Designing a nanobody against ribosomal protein bS20

A lone tyrosine sits among charged, polar and aliphatic side chains on a helical face of bS20, a protein of the bacterial small ribosomal subunit. That face is the target of a 125-residue nanobody. All structures and outcomes here are computed rather than measured, so real binding may differ.

Target sequence: MDRHAQQFKRERQDKKRRERNIAAMSKLRSAVKNVLASSKQDEAEKLYKDAVSIIDKAAGKGLIKKNTAARRKSRITRHLNSLA

Starting nanobody: QVQLVESGGGSVQAGGSLRLSCVASGDVSRIKQYGWFRQAPGKEREGVAALTRVYNKTYYADSVKGRFTVSLDNAKNTVYLQMNSLKPEDTALYYCAAANIVIVDPWDPEQYQYWGQGTQVTVSA

Backbone model:
């Protein structure tokens, strides 16, 4: 297998990974935004559960750092608790 | 208002098992967090296990990891603490606690709004 074919394959895979990461970050930002925009306790709980799952998965894959994940969860937790 | 009533305490020999129950009544639909705490004579109350009801996340103190399991039966509004491989150092008065908020530090007793009377667990050598 020649070196040029392997390098070309790697470049395609890197671009694919970059595109998936952009989509995952957009999904994460939307999940957080939806929690912060909610005002009814039942709706907020459902959105919060979804957002925590998305944040934890992103941290587990290394898409965001553990500290970033903690800060995002703290922000939506404070919002949910304010509706209590 | 929420009331918590613990049961299931007792005396066992080291290596034994006990299952504690905590029945929640009153305005239970708003509870987001449950915790199990314990207090041995002459010691401060310490967190043992916790459960965040919103997404069923469980937490355990290092001293009980792998031996204790917290769970919730939503239909019965009952929180359980399954205690296996009990040691004499587990001897304590065990309390059930609950809150209408999600608690970031599940071991902070001041964050919990409702408390049970406690049930005694005694583990003999």
């Amino acid at each position: 297998m020649d070196r040029h074919a392997q390098q070309f394959k790697r470049e395609r895979q890197d671009k694919k990974r970059r595109e998936r990461n952009i989509a995952a970050m957009s999904k994460l930002r939307s999940a957080v935004k939806n929690v912060l925009a909610s005002s009814k306790q039942d709706e907020a709980e459902k959105l919060y559960k979804d957002a925590v799952s998305i944040i934890d998965k992103a941290a587990g894959k290394g898409l965001i750092k553990k500290n970033t994940a903690a800060r995002r969860k703290s922000r939506i937790t404070r919002h949910l608790n304010s509706l209590a | 208002q929420v009331q918590l009533v613990e049961s299931g305490g007792g005396s066992v020999q080291a290596g034994g098992s006990l299952r504690l129950s905590c029945v929640a009544s009153g305005d239970v639909s708003r509870i987001k967090q449950y915790g199990w705490f314990r207090q041995a004579p002459g010691k401060e109350r310490e967190g043992v296990a916790a459960l965040t009801r919103v997404y069923n996340k469980t937490y355990y103190a290092d001293s009980v990891k792998g031996r204790f399991t917290v769970s919730l039966d939503n239909a019965k509004n009952t929180v359980y603490l399954q205690m296996n491989s009990l040691k004499p150092e587990d001897t304590a008065l065990y309390y059930c606690a609950a809150a209408n908020i999600v608690i970031v530090d599940p071991w902070d007793p001041e964050q919990y709004q409702y408390w049970g009377q406690g049930t005694q667990v005694t583990v003999s050598a």

Numbering runs sequentially along each chain, without an antibody scheme. At the start, R30 in the binder's CDR1 loop hydrogen-bonds to target Q41, while binder K32 lies against target E45 and L80 and forms a salt bridge with the glutamate. In CDR2, V54 and Y55 both meet the target's tyrosine, Y48. In CDR3, I101 and V102 rest on target N81 and T77, respectively. Every change is made to the binder, using the best design so far, called the template.

Problem: How would you characterise the impact of I101V on the bound state?

Solution: The bound state is predicted to be destabilised. This CDR3 residue rests on target N81 as either isoleucine or valine. Valine is a carbon shorter and may cover the asparagine less fully, though the contact itself survives. The starting design remains the template.

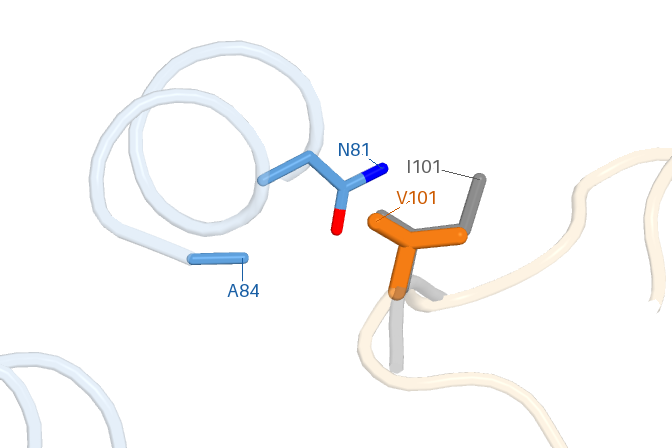
I101V is shown near target N81 and A84, with the old side chain gray, the new one orange and target residues blue. Dashes in these pictures mark polar contacts in a single prediction; only those that persist from model to model count as bonds in the text.

Problem: Is R30I+Y55R+I101R expected to increase the binder's affinity for the target?

Solution: No, a large decrease is expected. The binder can no longer be placed reliably, so its new contacts are unknown. Isoleucine cannot reproduce the side-chain hydrogen bonding of R30, and arginines bring charge to where Y55 covers target Y48 and V52 and where I101 meets target N81. Any of these could contribute, and none is kept.

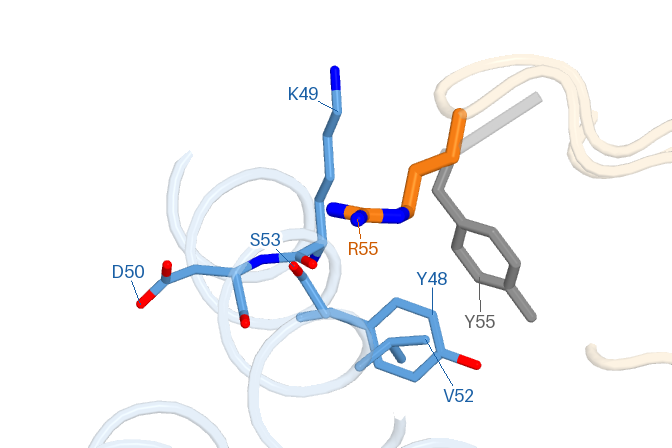
Y55R is laid onto the template's pose near target Y48, K49 and V52.

Problem: Is binding to the target preserved in the R53I variant?

Solution: No, predicted binding is reduced. R53 in CDR2 only grazes target E45, and isoleucine makes no lasting contact. So faint a contact explains little, although a positive, water-friendly side chain may suit the neighbourhood of a glutamate better than a greasy one. The template keeps R53.

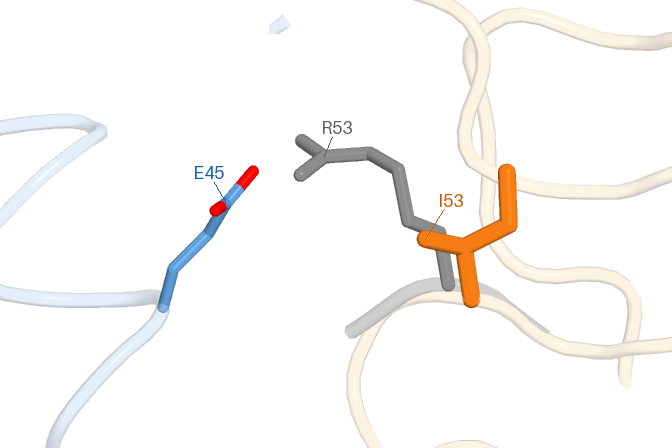
R53I is shown beside target E45.

Problem: Is the effect of Y55L on interface affinity enhancing, neutral or detrimental?

Solution: Enhancing, by prediction. Leucine in this CDR2 position lies against target Y48 and V52, just as tyrosine does. Since the partners are the same, the likely explanation is fit: a smaller aliphatic group may settle more easily against that ring and valine. This design becomes the template.

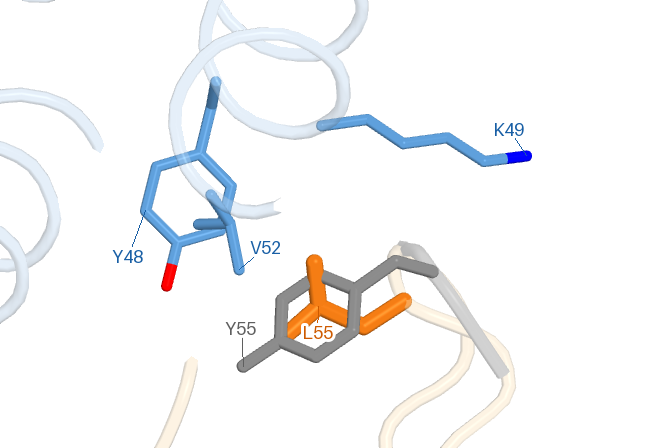
Y55L is shown with target Y48, K49 and V52.

Problem: Does V104E+D108E reduce how well the binder holds onto the target?

Solution: No, the modelled hold becomes firmer. In CDR3, V104 only brushes target T77, whereas E104 lies against target S74 and T77 and hydrogen-bonds to the serine. Glutamate offers extra reach and a carboxylate suited to a hydroxyl-bearing surface. Binder residue 108 has no steady partner in either form. The contacts point to V104E, but this design does not separate the two changes. Both enter the template.

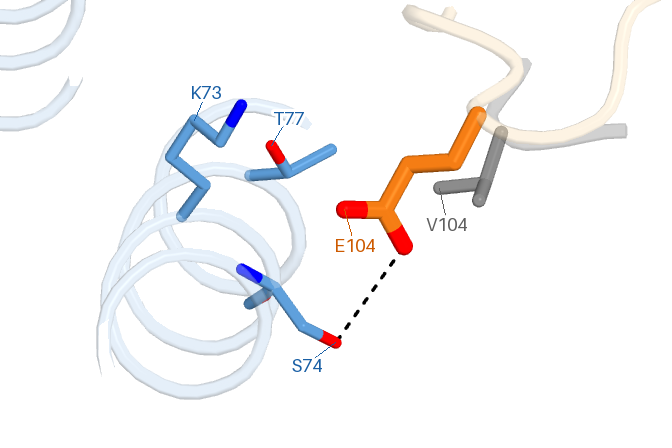
V104E is shown with target K73, S74 and T77.

Problem: What does R30Y+L55K+V102I do to the bound state?

Solution: It is predicted to destabilise it severely, leaving no dependable binding arrangement. In the template, binder R30 skims target Q41, binder L55 covers target Y48, K49 and V52, and binder V102 engages target T77 and N81. Lysine at 55 is a plausible culprit, since it would put a positive charge on a largely nonpolar patch beside target K49, but the changes come together. The template stands.

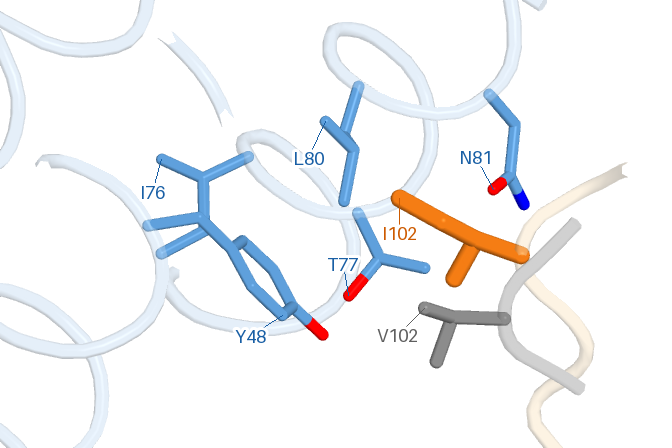
V102I is overlaid on the template's pose among target Y48, T77, L80 and N81.

Problem: Should V54Y+L55Y be expected to raise affinity?

Solution: No, a steep fall is expected, and the binder's position becomes uncertain. These CDR2 neighbours normally share target Y48, with V54 also meeting target E45 and L55 reaching target K49 and V52. Two aromatic rings may be too bulky here. The starting design docks with Y55, which casts suspicion on Y54 or on the pairing. Neither change is carried forward.

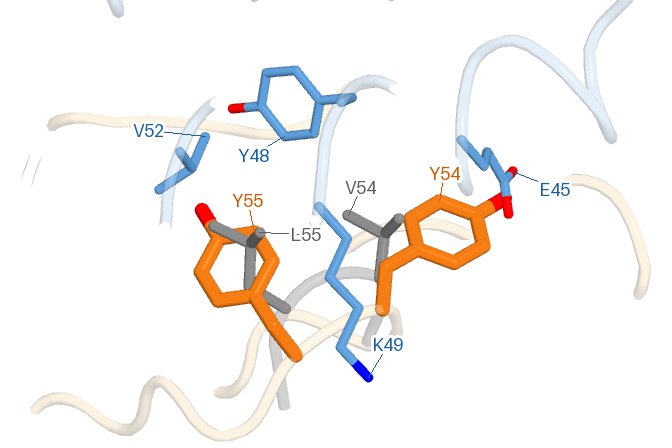
V54Y+L55Y is laid onto the template's pose beside target E45, Y48, K49 and V52.

Problem: Does the V54N variant preserve binding?

Solution: No, predicted binding is greatly reduced. Valine sits against target E45 and Y48, while the asparagine variant yields no trustworthy placement. The two side chains are similar in size, so polarity is the likelier problem: an amide would have to shed water to lie against the ring and the glutamate's carbon stem. V54 stays.

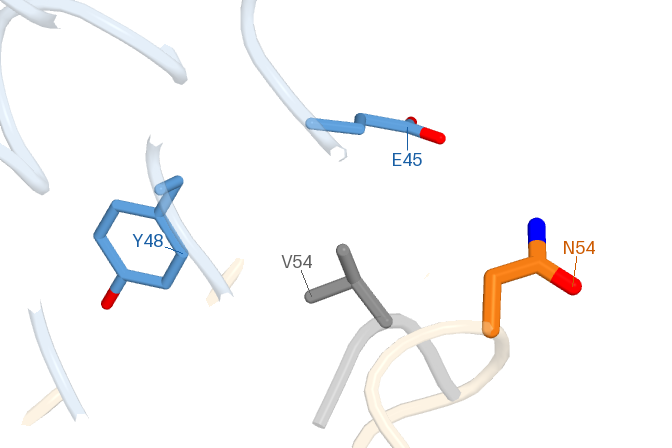
V54N is shown with target E45 and Y48.

Problem: How would you classify V102I for interface affinity: enhancing, neutral or detrimental?

Solution: Neutral, as computed. Isoleucine keeps this CDR3 position's packing against target T77 and its backbone hydrogen bond to target N81, and it also reaches target Y48. The backbone bond is available to either residue, and the added contact brings no evident benefit. The template retains V102.

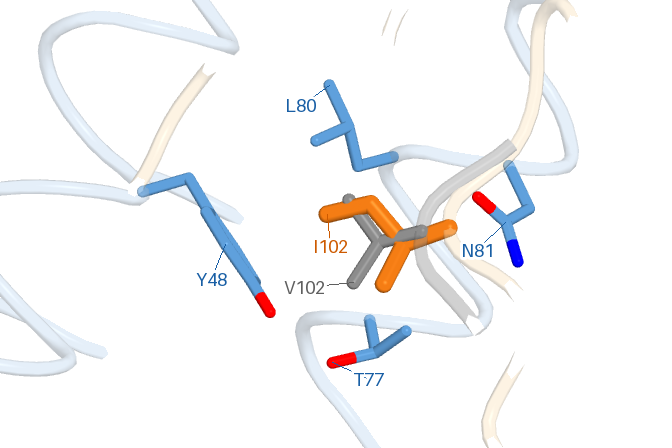
V102I is shown with target Y48, T77, L80 and N81.

Problem: Does E104H loosen the binder's hold on the target?

Solution: Yes, the predicted hold is reduced. Histidine loses the hydrogen bond to target S74 and the packing against target S74 and T77, and finds no steady replacement. Its shorter, stiffer side chain may be unable to follow the glutamate's path. This single change supports a contribution from E104 itself, which is kept.

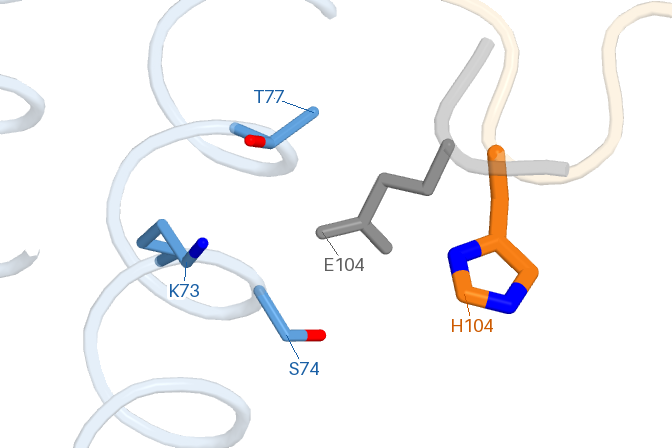
E104H is shown with target K73, S74 and T77.

Problem: How does N100F affect the bound state?

Solution: The modelled bound state is essentially unaltered. Asparagine and phenylalanine at this CDR3 position both make only glancing contact with target A84, a loop residue at the end of the chain. The ring apparently has little surface to cover, and the template keeps N100.

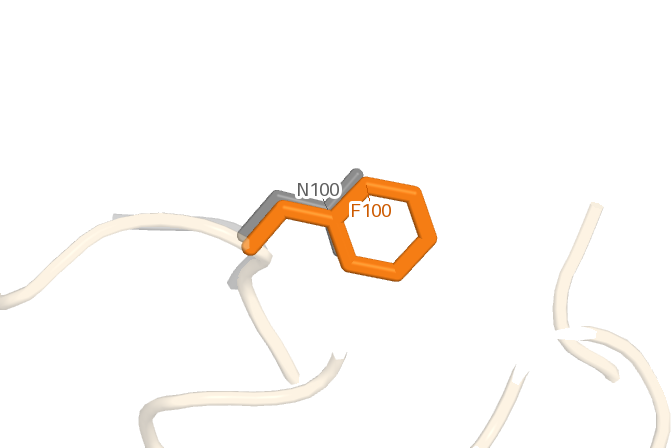
N100F is shown with no target residue close enough to be drawn.

Problem: Is R53K+V54L expected to increase affinity?

Solution: No, little difference is expected. In the current template, binder R53 forms a salt bridge with target E45, which lysine does not maintain. Leucine at 54 stays on target E45 but trades target Y48 for K49. Binder K57 also comes near target K73, a potentially repulsive pairing. These shifts may be individually small or may offset each other. The template is unchanged.

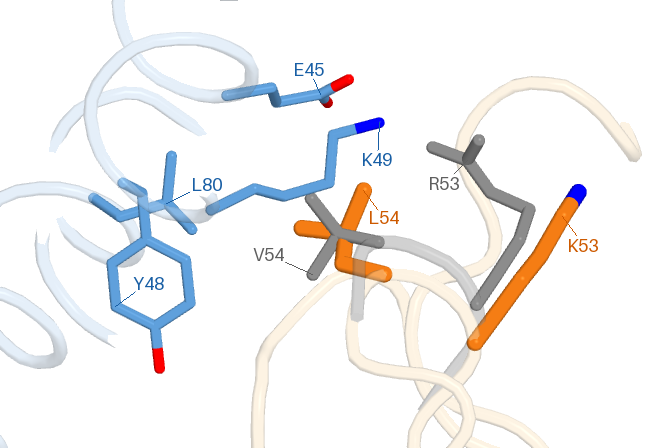
R53K+V54L is shown with target E45, Y48, K49 and L80.

Problem: Is binding preserved with V54I?

Solution: Yes, it is predicted to be essentially preserved. Isoleucine meets target E45 and Y48 as valine does. Set beside V54N, this suggests that nonpolar character matters more here than one extra carbon. With nothing gained, the template keeps V54.

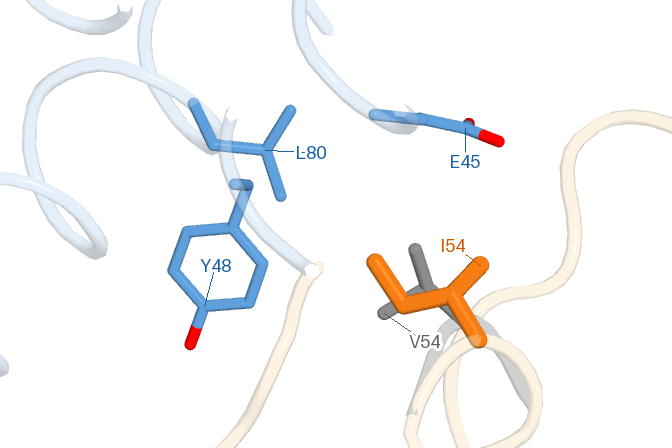
V54I is shown with target E45, Y48 and L80.

Problem: Would you class R53K+L55I+Q111K as enhancing, neutral or detrimental to affinity?

Solution: Enhancing, in the prediction. Isoleucine at 55 covers target Y48, K49 and V52, as leucine does. Lysine at 53 again gives up the salt bridge to target E45, and binder K57 again approaches target K73. Residue 111 in CDR3 has no lasting contact before or after. These contacts do not explain the gain. Isoleucine's branching may fit the patch better, but no single change can be credited. All three pass into the template.

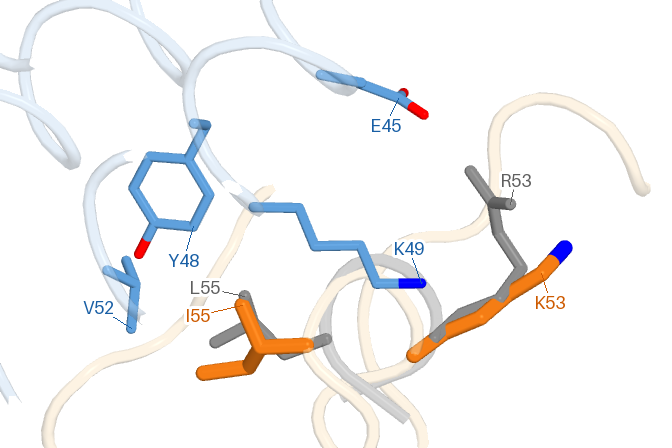
L55I and R53K are shown with target E45, Y48, K49 and V52.

Problem: Does K32R+I55L+V102I weaken the binder's hold?

Solution: Yes, the computed hold is reduced. In CDR1, arginine retains the lysine's salt bridge to target E45 and its contact with target L80, but loses its hydrogen bond to target Q41 and its packing along E45. Binder residue 55 keeps its partners, and I102 again adds target Y48. Since V102I alone is neutral in the previous template, the cost may lie in arginine's broader tip, the return to leucine, or both. None of the changes is adopted.

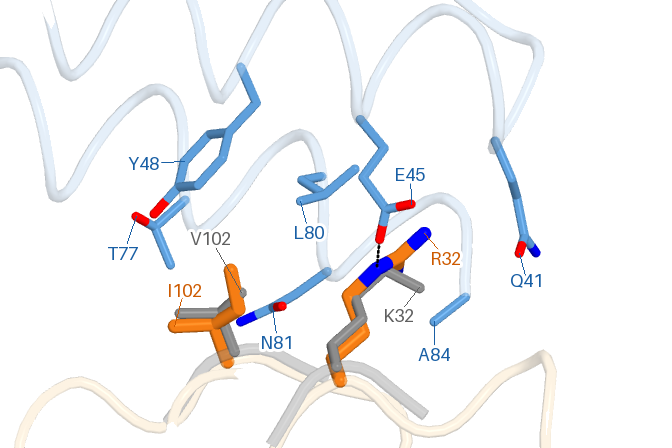
K32R and V102I are shown with target Q41, E45, Y48, T77, L80 and N81.

Problem: How would you describe the impact of I55T+V102D on the bound state?

Solution: The bound state is predicted to be strongly destabilised, with no reliable placement of the binder. Threonine puts a hydroxyl where I55 covers target Y48, K49 and V52. Aspartate puts a charge where V102 lies on target T77 and bonds through its backbone to target N81. Both probably make these surfaces costlier to bury, though their shares cannot be separated. The template stands.

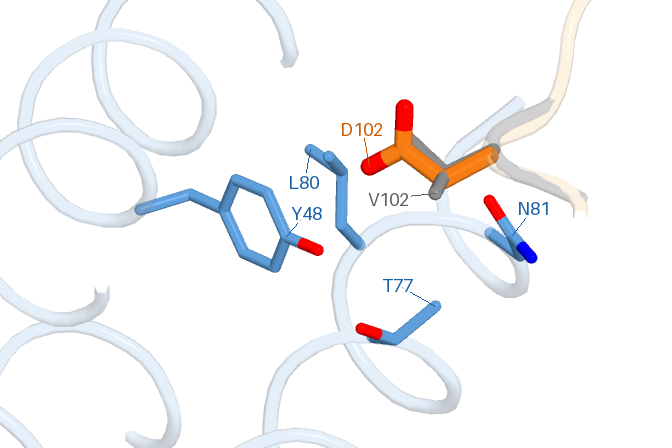
V102D is overlaid on the template's pose near target Y48, T77, L80 and N81.

The best design overall is R53K+Y55I+V104E+D108E+Q111K. It is predicted to bind far better than the starting nanobody, and its interface is modelled with confidence.

Final sequence: QVQLVESGGGSVQAGGSLRLSCVASGDVSRIKQYGWFRQAPGKEREGVAALTKVINKTYYADSVKGRFTVSLDNAKNTVYLQMNSLKPEDTALYYCAAANIVIEDPWEPEKYQYWGQGTQVTVSA

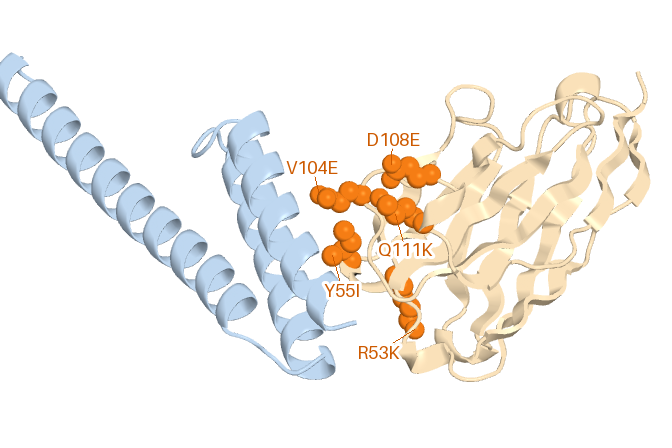
The whole final complex is shown with the target pale blue, the binder pale orange and the side chains that differ from the start as orange spheres.

Against this target, the predictions favor branched, nonpolar side chains around target Y48. Binder position 54 takes valine or isoleucine against target E45 and Y48. At position 55, facing target Y48, K49 and V52, leucine does better than tyrosine, and isoleucine appears in the best design. That design also keeps lysine at 32, which ties together target Q41, E45 and L80.

In CDR3, the predictions favor isoleucine over valine at 101 against target N81, and accept valine or isoleucine at 102, where the side chain meets target T77 and the backbone bonds to N81. At 104 they favor glutamate, which reaches target S74 and T77. Binder positions 100, 108 and 111 make little or no contact, and the best design manages without a salt bridge from position 53.

The single changes to avoid, by prediction, are asparagine at 54 above all, then isoleucine at 53, valine at 101 and histidine at 104. Combined changes also warn, less conclusively, against paired tyrosines at 54 and 55, arginine at 32, and charged or small polar side chains where positions 55, 101 and 102 supply nonpolar packing.